# Redesigning a minibinder for a Nocardia STAS domain protein

The target is a STAS domain-containing protein from Nocardia.

Target sequence: MGQVDLTTHDTWQSALAELPAAPDIHLELSELTFIDTHGTLILVEATNQSAEGRRVVLHNPPVTLVRILELFWPSLPTIEVDRA

Starting binder: HSLAEAIEDAIIEGAEVSIDEAIELQLNFSEYDPEFHQILEKAKKLSGNGKKPLTVKGIEKIIKKVVKQMGLSEELYQLYAKLLREIVKEARQQ

A model of the two together, with the target as the first chain:
């Protein structure tokens, strides 16, 4: 996955659209090295498509993703960050 | 998310800044965001003069037009407007 930026937003969105309709989703992000604001919005919107009560756990997210989430969505109930 | 944050944002929106200054602040703020940089460069072209003294709110209005022209969402505009405010806040704390 490497980087999510203006050249890869569509690829990122397509991959997230394939997430299963399950109450608990785990994303392994150790290979993601960078993500921009737009890419983070794409992730947030993908986690909100399902009914309430869905939980997405982000494993080993890049610092940029965590920073953007804290800046714009400090209390987002559907996303949990897990740093191994 | 609080009343204090809303007041601070209102104060920052009145801060004087040119688009050229906003571009420089964005480059120093954190990691480079190429799409936001592109939006600021388009805002500069739309304004006709990147050195013109504006307010943060004035730049946000120009950004809104650029985001619409690029076919991007209103939600994304709100994030970029907030990002500009945070960049200016950080610069003023130094």
């Amino acid at each position: 996955m490497g980087q999510v930026d203006l050249t890869t937003h569509d690829t990122w969105q397509s991959a997230l659209a394939e997430l299963p309709a399950a109450p608990d989703i785990h994303l392994e992000l150790s290979e993601l090295t960078f993500i921009d604001t737009h890419g983070t919005l794409i992730l947030v919107e993908a986690t909100n498509q399902s009914a309430e009560g869905r939980r997405v756990v982000l494993h080993n997210p890049p610092v940029t993703l965590v920073r953007i989430l804290e800046l714009f969505w400090p209390s987002l109930p559907t996303i949990e960050v897990d740093r191994a | 998310h609080s009343l204090a944050e809303a007041i601070e944002d209102a104060i920052i929106e009145g801060a004087e800044v040119s688009i050229d200054e906003a571009i420089e602040l964005q480059l120093n703020f954190s990691e480079y965001d190429p799409e936001f940089h592109q939006i600021l460069e388009k805002a500069k072209k739309l304004s006709g003069n990147g050195k013109k003294p504006l307010t943060v709110k004035g730049i946000e209005k120009i950004i809104k037009k650029v985001v619409k022209q690029m076919g991007l969402s209103e939600e994304l505009y709100q994030l970029y407007a907030k990002l500009l405010r945070e960049i200016v806040k950080e610069a003023r704390q130094q």

All structures and binding outcomes here are computed predictions, not measurements.

Round 1. L76→Y makes a much poorer predicted binder than the starting design. In the binder's helix 5, L76 rests against target H38 and L41. With tyrosine there, the binder cannot be placed reliably, perhaps because the ring fits this spot badly. The starting design remains the current lead.

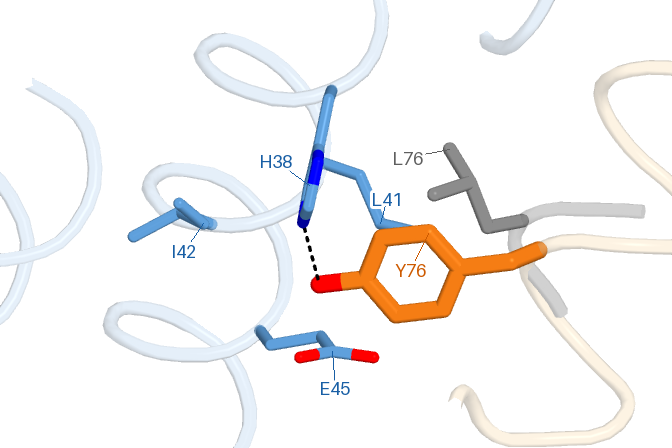
L76→Y near target H38 and L41, with the old side chain in gray, the new one in orange and target residues in blue. Each close-up shows one of several predicted models, with close polar atoms joined by dashes; the text follows the consensus of the predictions, so the two can differ.

Round 2. D33→E/E35→T is expected to be a weaker binder and is dropped. The binder's loop residue D33 hydrogen-bonds to the side chain and backbone of target T37, despite the nearby negative charge of target D36. E35, in helix 3, touches target L6 and hydrogen-bonds to target H38. The variant's position is uncertain, but changing side-chain length could disturb either residue's bonds.

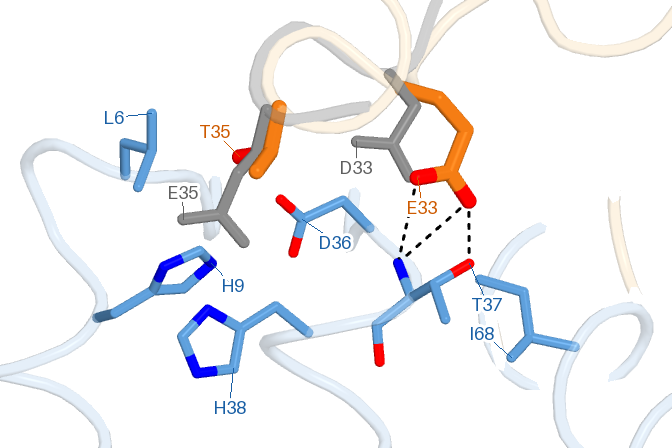
D33→E/E35→T beside target L6, D36, T37 and H38.

Round 3. Y80→E gives a far poorer predicted binder. Y80, on binder helix 5, lies against target T37, and glutamate trades that broad aromatic surface for a charge, which may suit the contact less well. No dependable binding arrangement emerges, and tyrosine stays.

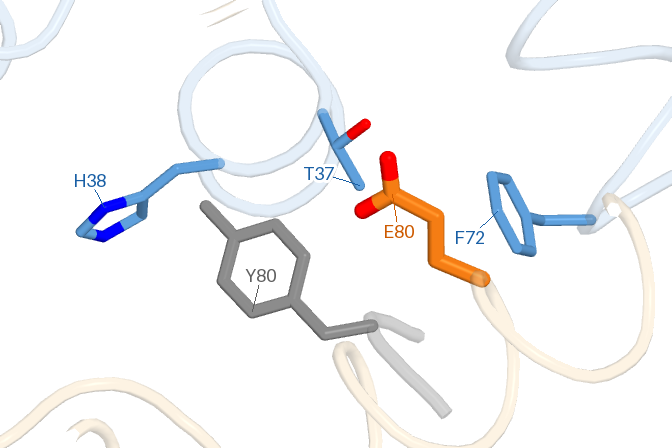
Y80→E overlaid on the earlier pose, with target T37, H38 and F72.

Round 4. With P34→Q, the design is a better predicted binder and becomes the current lead. Proline and glutamine both touch target L6 from the start of binder helix 3, so the contacts alone do not explain the gain.

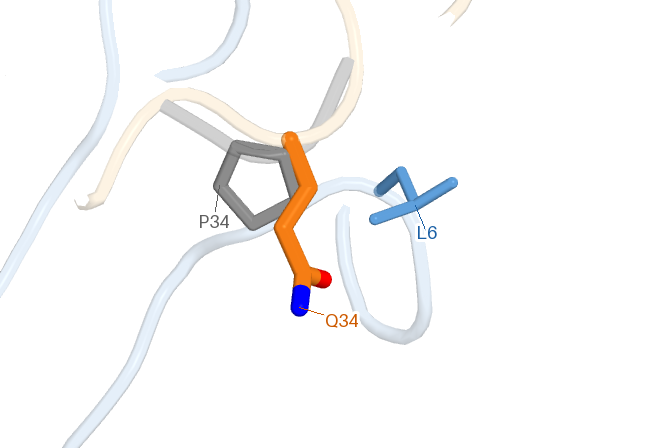
P34→Q next to target L6.

Round 5. G14→K/S30→E/E31→L/E90→A is expected to be a stronger binder, and all four substitutions carry forward. None of these positions holds a steady target contact in the previous lead. Now, in a binder loop, E30 forms a salt bridge with target R67, while L31 settles against target R67 and I68. K14 and A90 still make no lasting contact. Pairing opposite charges beside a nonpolar contact is a plausible source of the gain, though no substitution is tested alone.

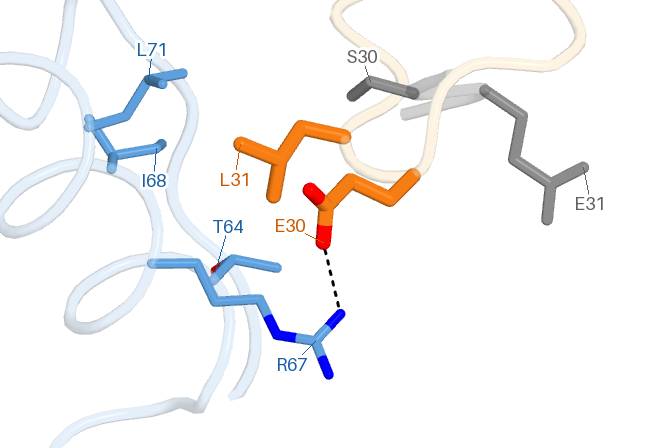
S30→E/E31→L near target R67 and I68, with the old binder overlaid on the new pose.

Round 6. L76→Y, applied to the updated lead, yields a much poorer predicted binder and is discarded. The tyrosine keeps leucine's contacts with target H38 and L41 and even adds a hydrogen bond to H38, but binder Y80 loses touch with target T37. The larger ring may disturb the neighboring fit by more than a hydrogen bond can repay.

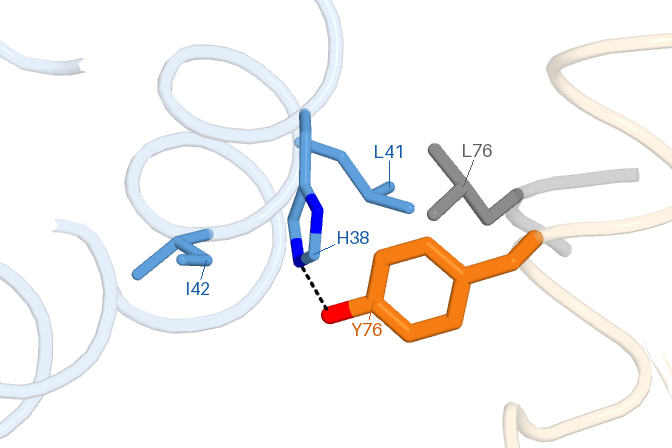
L76→Y among target H38, L41 and I42.

Round 7. L31→F/E35→A is expected to be a far weaker binder, so the current lead stands. Phenylalanine puts a rigid ring where L31 meets target R67 and I68, and alanine cannot make E35's hydrogen bond to target H38. Either could matter, and the modelled complex is too uncertain to say which.

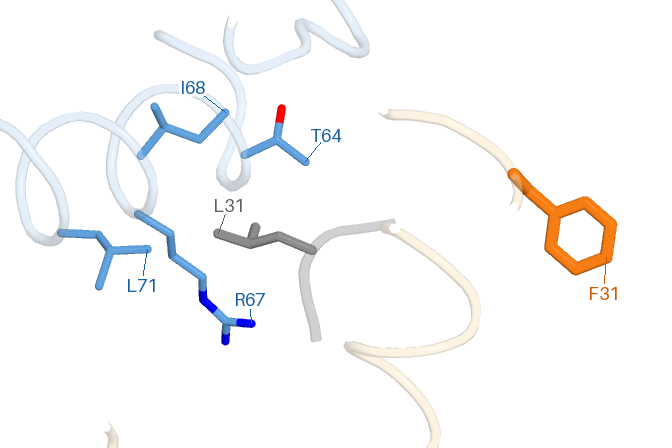
L31→F overlaid on the earlier pose, near target R67 and I68.

Round 8. L76→A/Y80→S produces a much poorer predicted binder and is set aside. Both helix 5 side chains shrink, removing much of the surface that meets target H38 and L41 (from L76) and target T37 (from Y80). The binder has no clear placement, consistent with a loss of close packing.

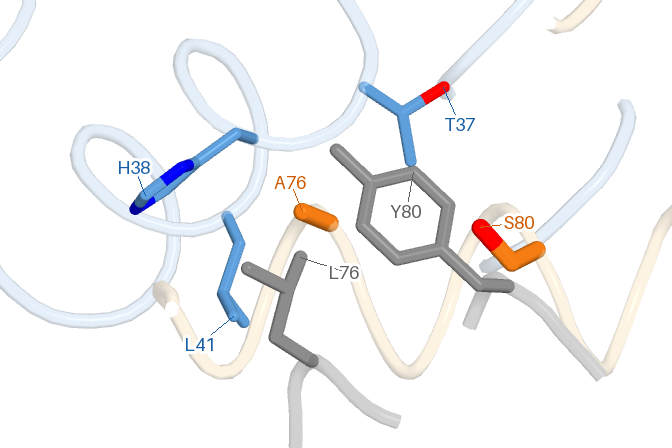
L76→A/Y80→S superimposed on the earlier pose, with target T37, H38 and L41.

Round 9. After L79→P/E86→Y, the design is a far poorer predicted binder, and neither substitution is kept. Binder L79 nestles among target T37, L41, F72 and W73, while E86 touches target L71. Proline probably both sacrifices hydrophobic contact and distorts helix 5, but the variant has no reliable pose and the tyrosine's effect cannot be separated.

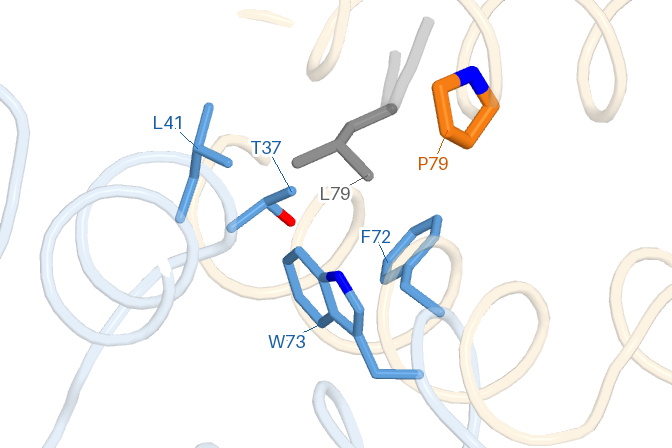
L79→P overlaid on the earlier pose, amid target T37, L41, F72 and W73.

Round 10. E35→D/Q38→R/L72→D/E86→D is expected to be a much weaker binder and goes no further. Aspartate shortens the reach of binder E35 toward target H38 and of binder E86 toward target L71. Binder Q38 and L72, which only graze target L6 and H38 respectively, both become charged. With the new arrangement uncertain, no single cause stands out.

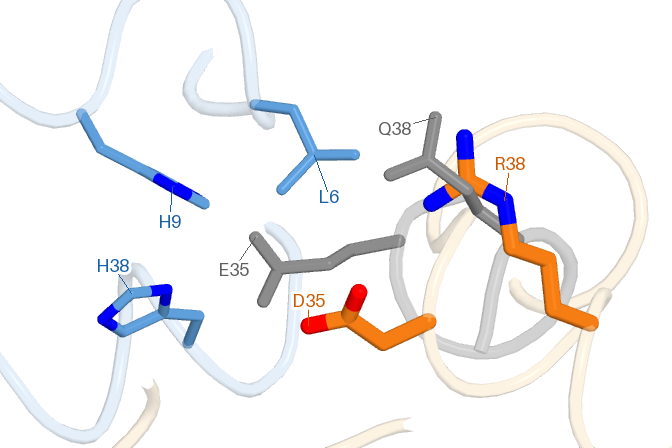
E35→D/Q38→R near target L6, H9 and H38.

Round 11. L79→G makes a much poorer predicted binder, so leucine stays. Where L79 sits among target T37, L41, F72 and W73, glycine only brushes T37 and F72. Binder E75 picks up a contact with target L41, while binder L31 loses target I68. This lone substitution suggests that filling the hydrophobic patch matters, though glycine may also loosen the helix.

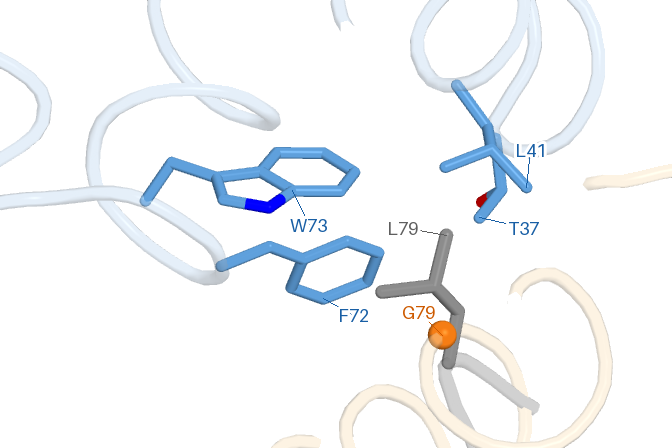
L79→G facing target T37, L41, F72 and W73.

Round 12. With Q34→Y/E75→Y, a far weaker binder is expected, and the current lead is unchanged. Binder Q34 touches target L6, and binder E75 sits near the similarly charged target E45. Removing that repulsion might seem helpful, yet the variant finds no convincing position. One or both bulky rings may be hard to accommodate.

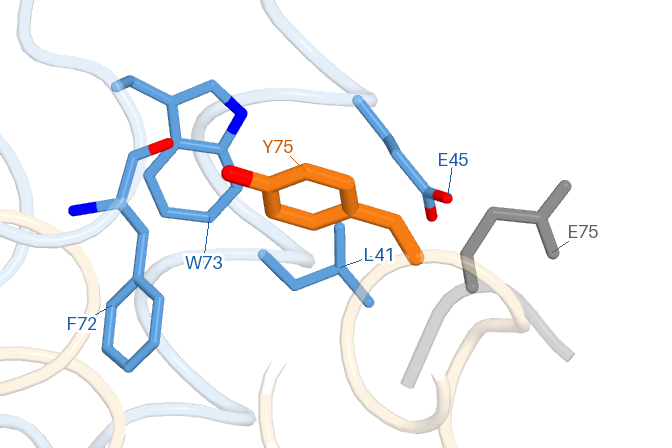
E75→Y superimposed on the earlier pose, near target L41, E45 and W73.

Round 13. L31→K/E41→Q is a poorer predicted binder and is not retained. Lysine leaves L31's partners, target R67 and I68, for target F34 and T64. Binder position 41 has no steady contact before or after, and binder Q38 gains one with target L6. A positive side chain may be less welcome than leucine beside target R67, although it is not tested alone.

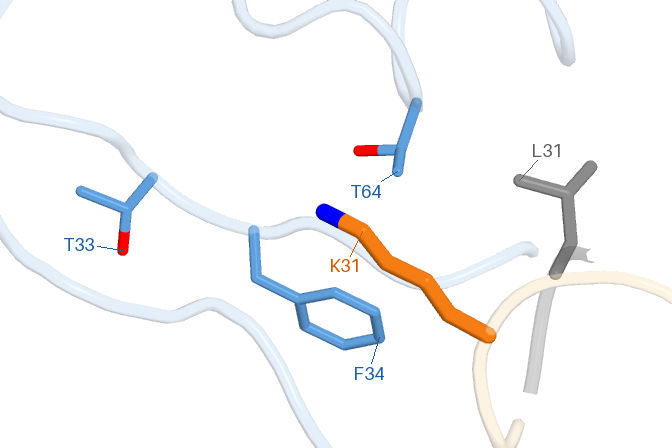
L31→K near target F34 and T64, with the old binder overlaid on the new pose.

Round 14. L76→K is expected to be a much weaker binder, and leucine is kept. The substitution brings a charge to the spot where helix 5 meets target H38 and L41, and no trustworthy pose results. Together with the tyrosine results, this suggests a preference for a medium-sized nonpolar side chain.

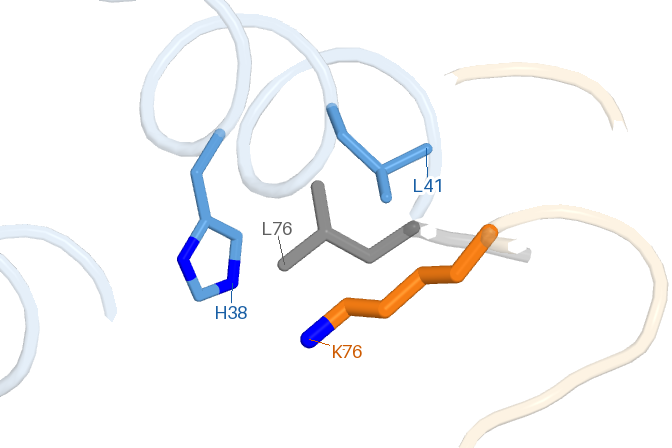
L76→K beside target H38 and L41.

Round 15. L27→K/E86→L gives a better predicted binder, which becomes the current lead. On helix 5, L86 keeps glutamate's contact with target L71 and also reaches target F72. Elsewhere, binder Q38 now rests against target L6. Position 27, in binder helix 2, has no steady contact either way. Leucine probably suits its nonpolar neighbors better than glutamate does, though K27 may contribute indirectly.

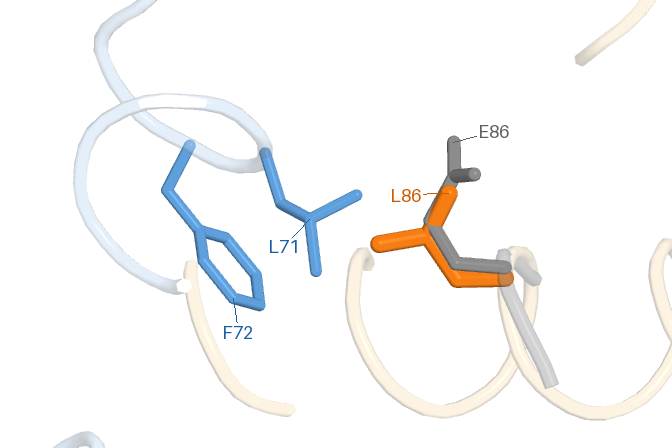
E86→L alongside target L71 and F72.

Round 16. S73→V/E75→M/L76→N/L79→Y is a far poorer predicted binder and is dropped. In the current lead, binder S73 skims target L41 and E75 lies near target E45, while L76 and L79 both press on target L41 and its neighbors. Making one leucine polar and the other bulkier could spoil that fit, but the pose is unresolved and the four effects are entangled.

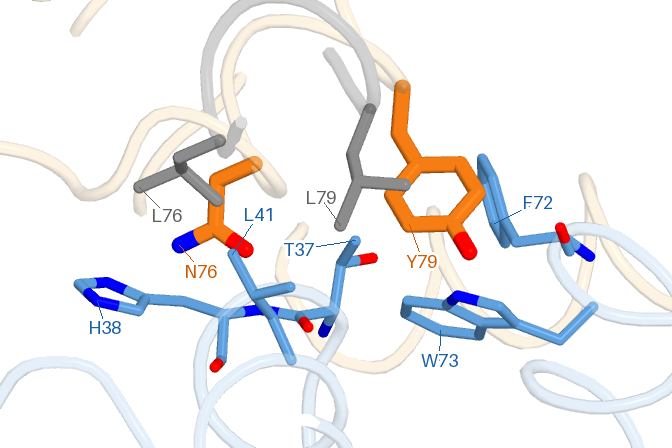
L76→N/L79→Y overlaid on the earlier pose, with target H38, L41, F72 and W73.

Round 17. E75→R/L83→F is expected to be a much weaker binder, leaving the current lead in place. Arginine could in principle pair with target E45, while phenylalanine may crowd the spot where L83 meets target F72. The variant cannot be positioned with confidence, so neither idea is confirmed.

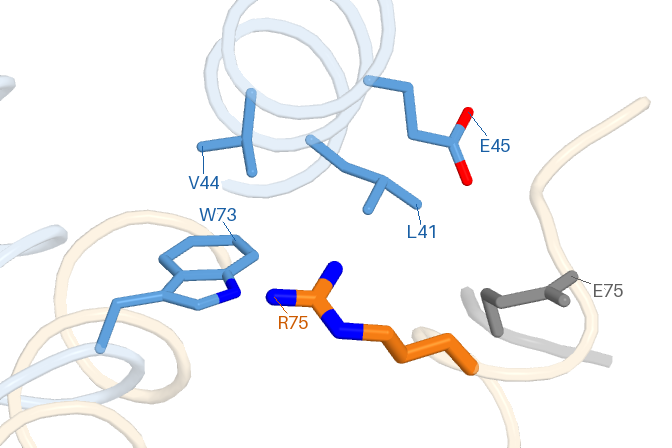
E75→R superimposed on the earlier pose, near target L41, V44 and E45.

The best design overall comes from round 15 and carries G14→K/L27→K/S30→E/E31→L/P34→Q/E86→L/E90→A. It is a far better predicted binder than the starting design, with a confidently modelled interface.

Final binder: HSLAEAIEDAIIEKAEVSIDEAIELQKNFELYDQEFHQILEKAKKLSGNGKKPLTVKGIEKIIKKVVKQMGLSEELYQLYAKLLRLIVKAARQQ

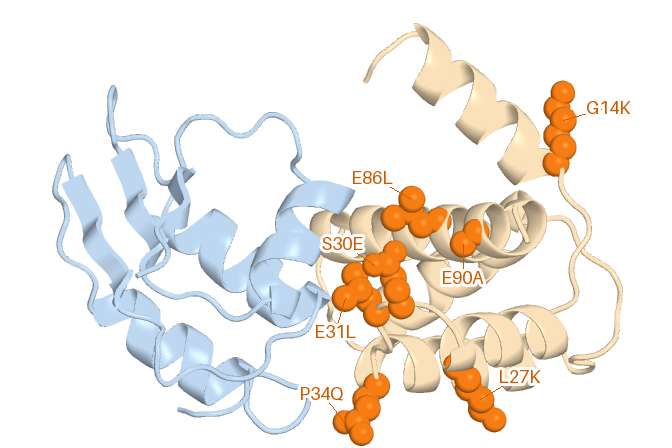
The whole final complex, with the target in pale blue, the binder in pale orange and side chains that differ from the start as orange spheres.

The predictions favor a largely nonpolar face on binder helix 5. L76 meets target H38 and L41, L79 sits among target T37, L41, F72 and W73, and aromatic Y80 covers target T37. Binder K82 and L83 lie against target F72, and leucine at 86 spans target L71 and F72.

Around that face, the favored design pairs an acidic residue at binder position 30 and leucine at 31 with target R67. It keeps the hydrogen bonds from binder D33 and E35 to target T37 and H38, and sets binder glutamines 34 and 38 against target L6.

The clearest things to avoid, judging by single substitutions, are tyrosine or lysine at binder position 76, glycine at 79 and glutamate at 80. Every variant that adds an aromatic ring or replaces binder E75 is also a poorer predicted binder, although most carry other changes too. Overall, the predictions favor preserving the central leucines and adding well-matched contacts at their edges.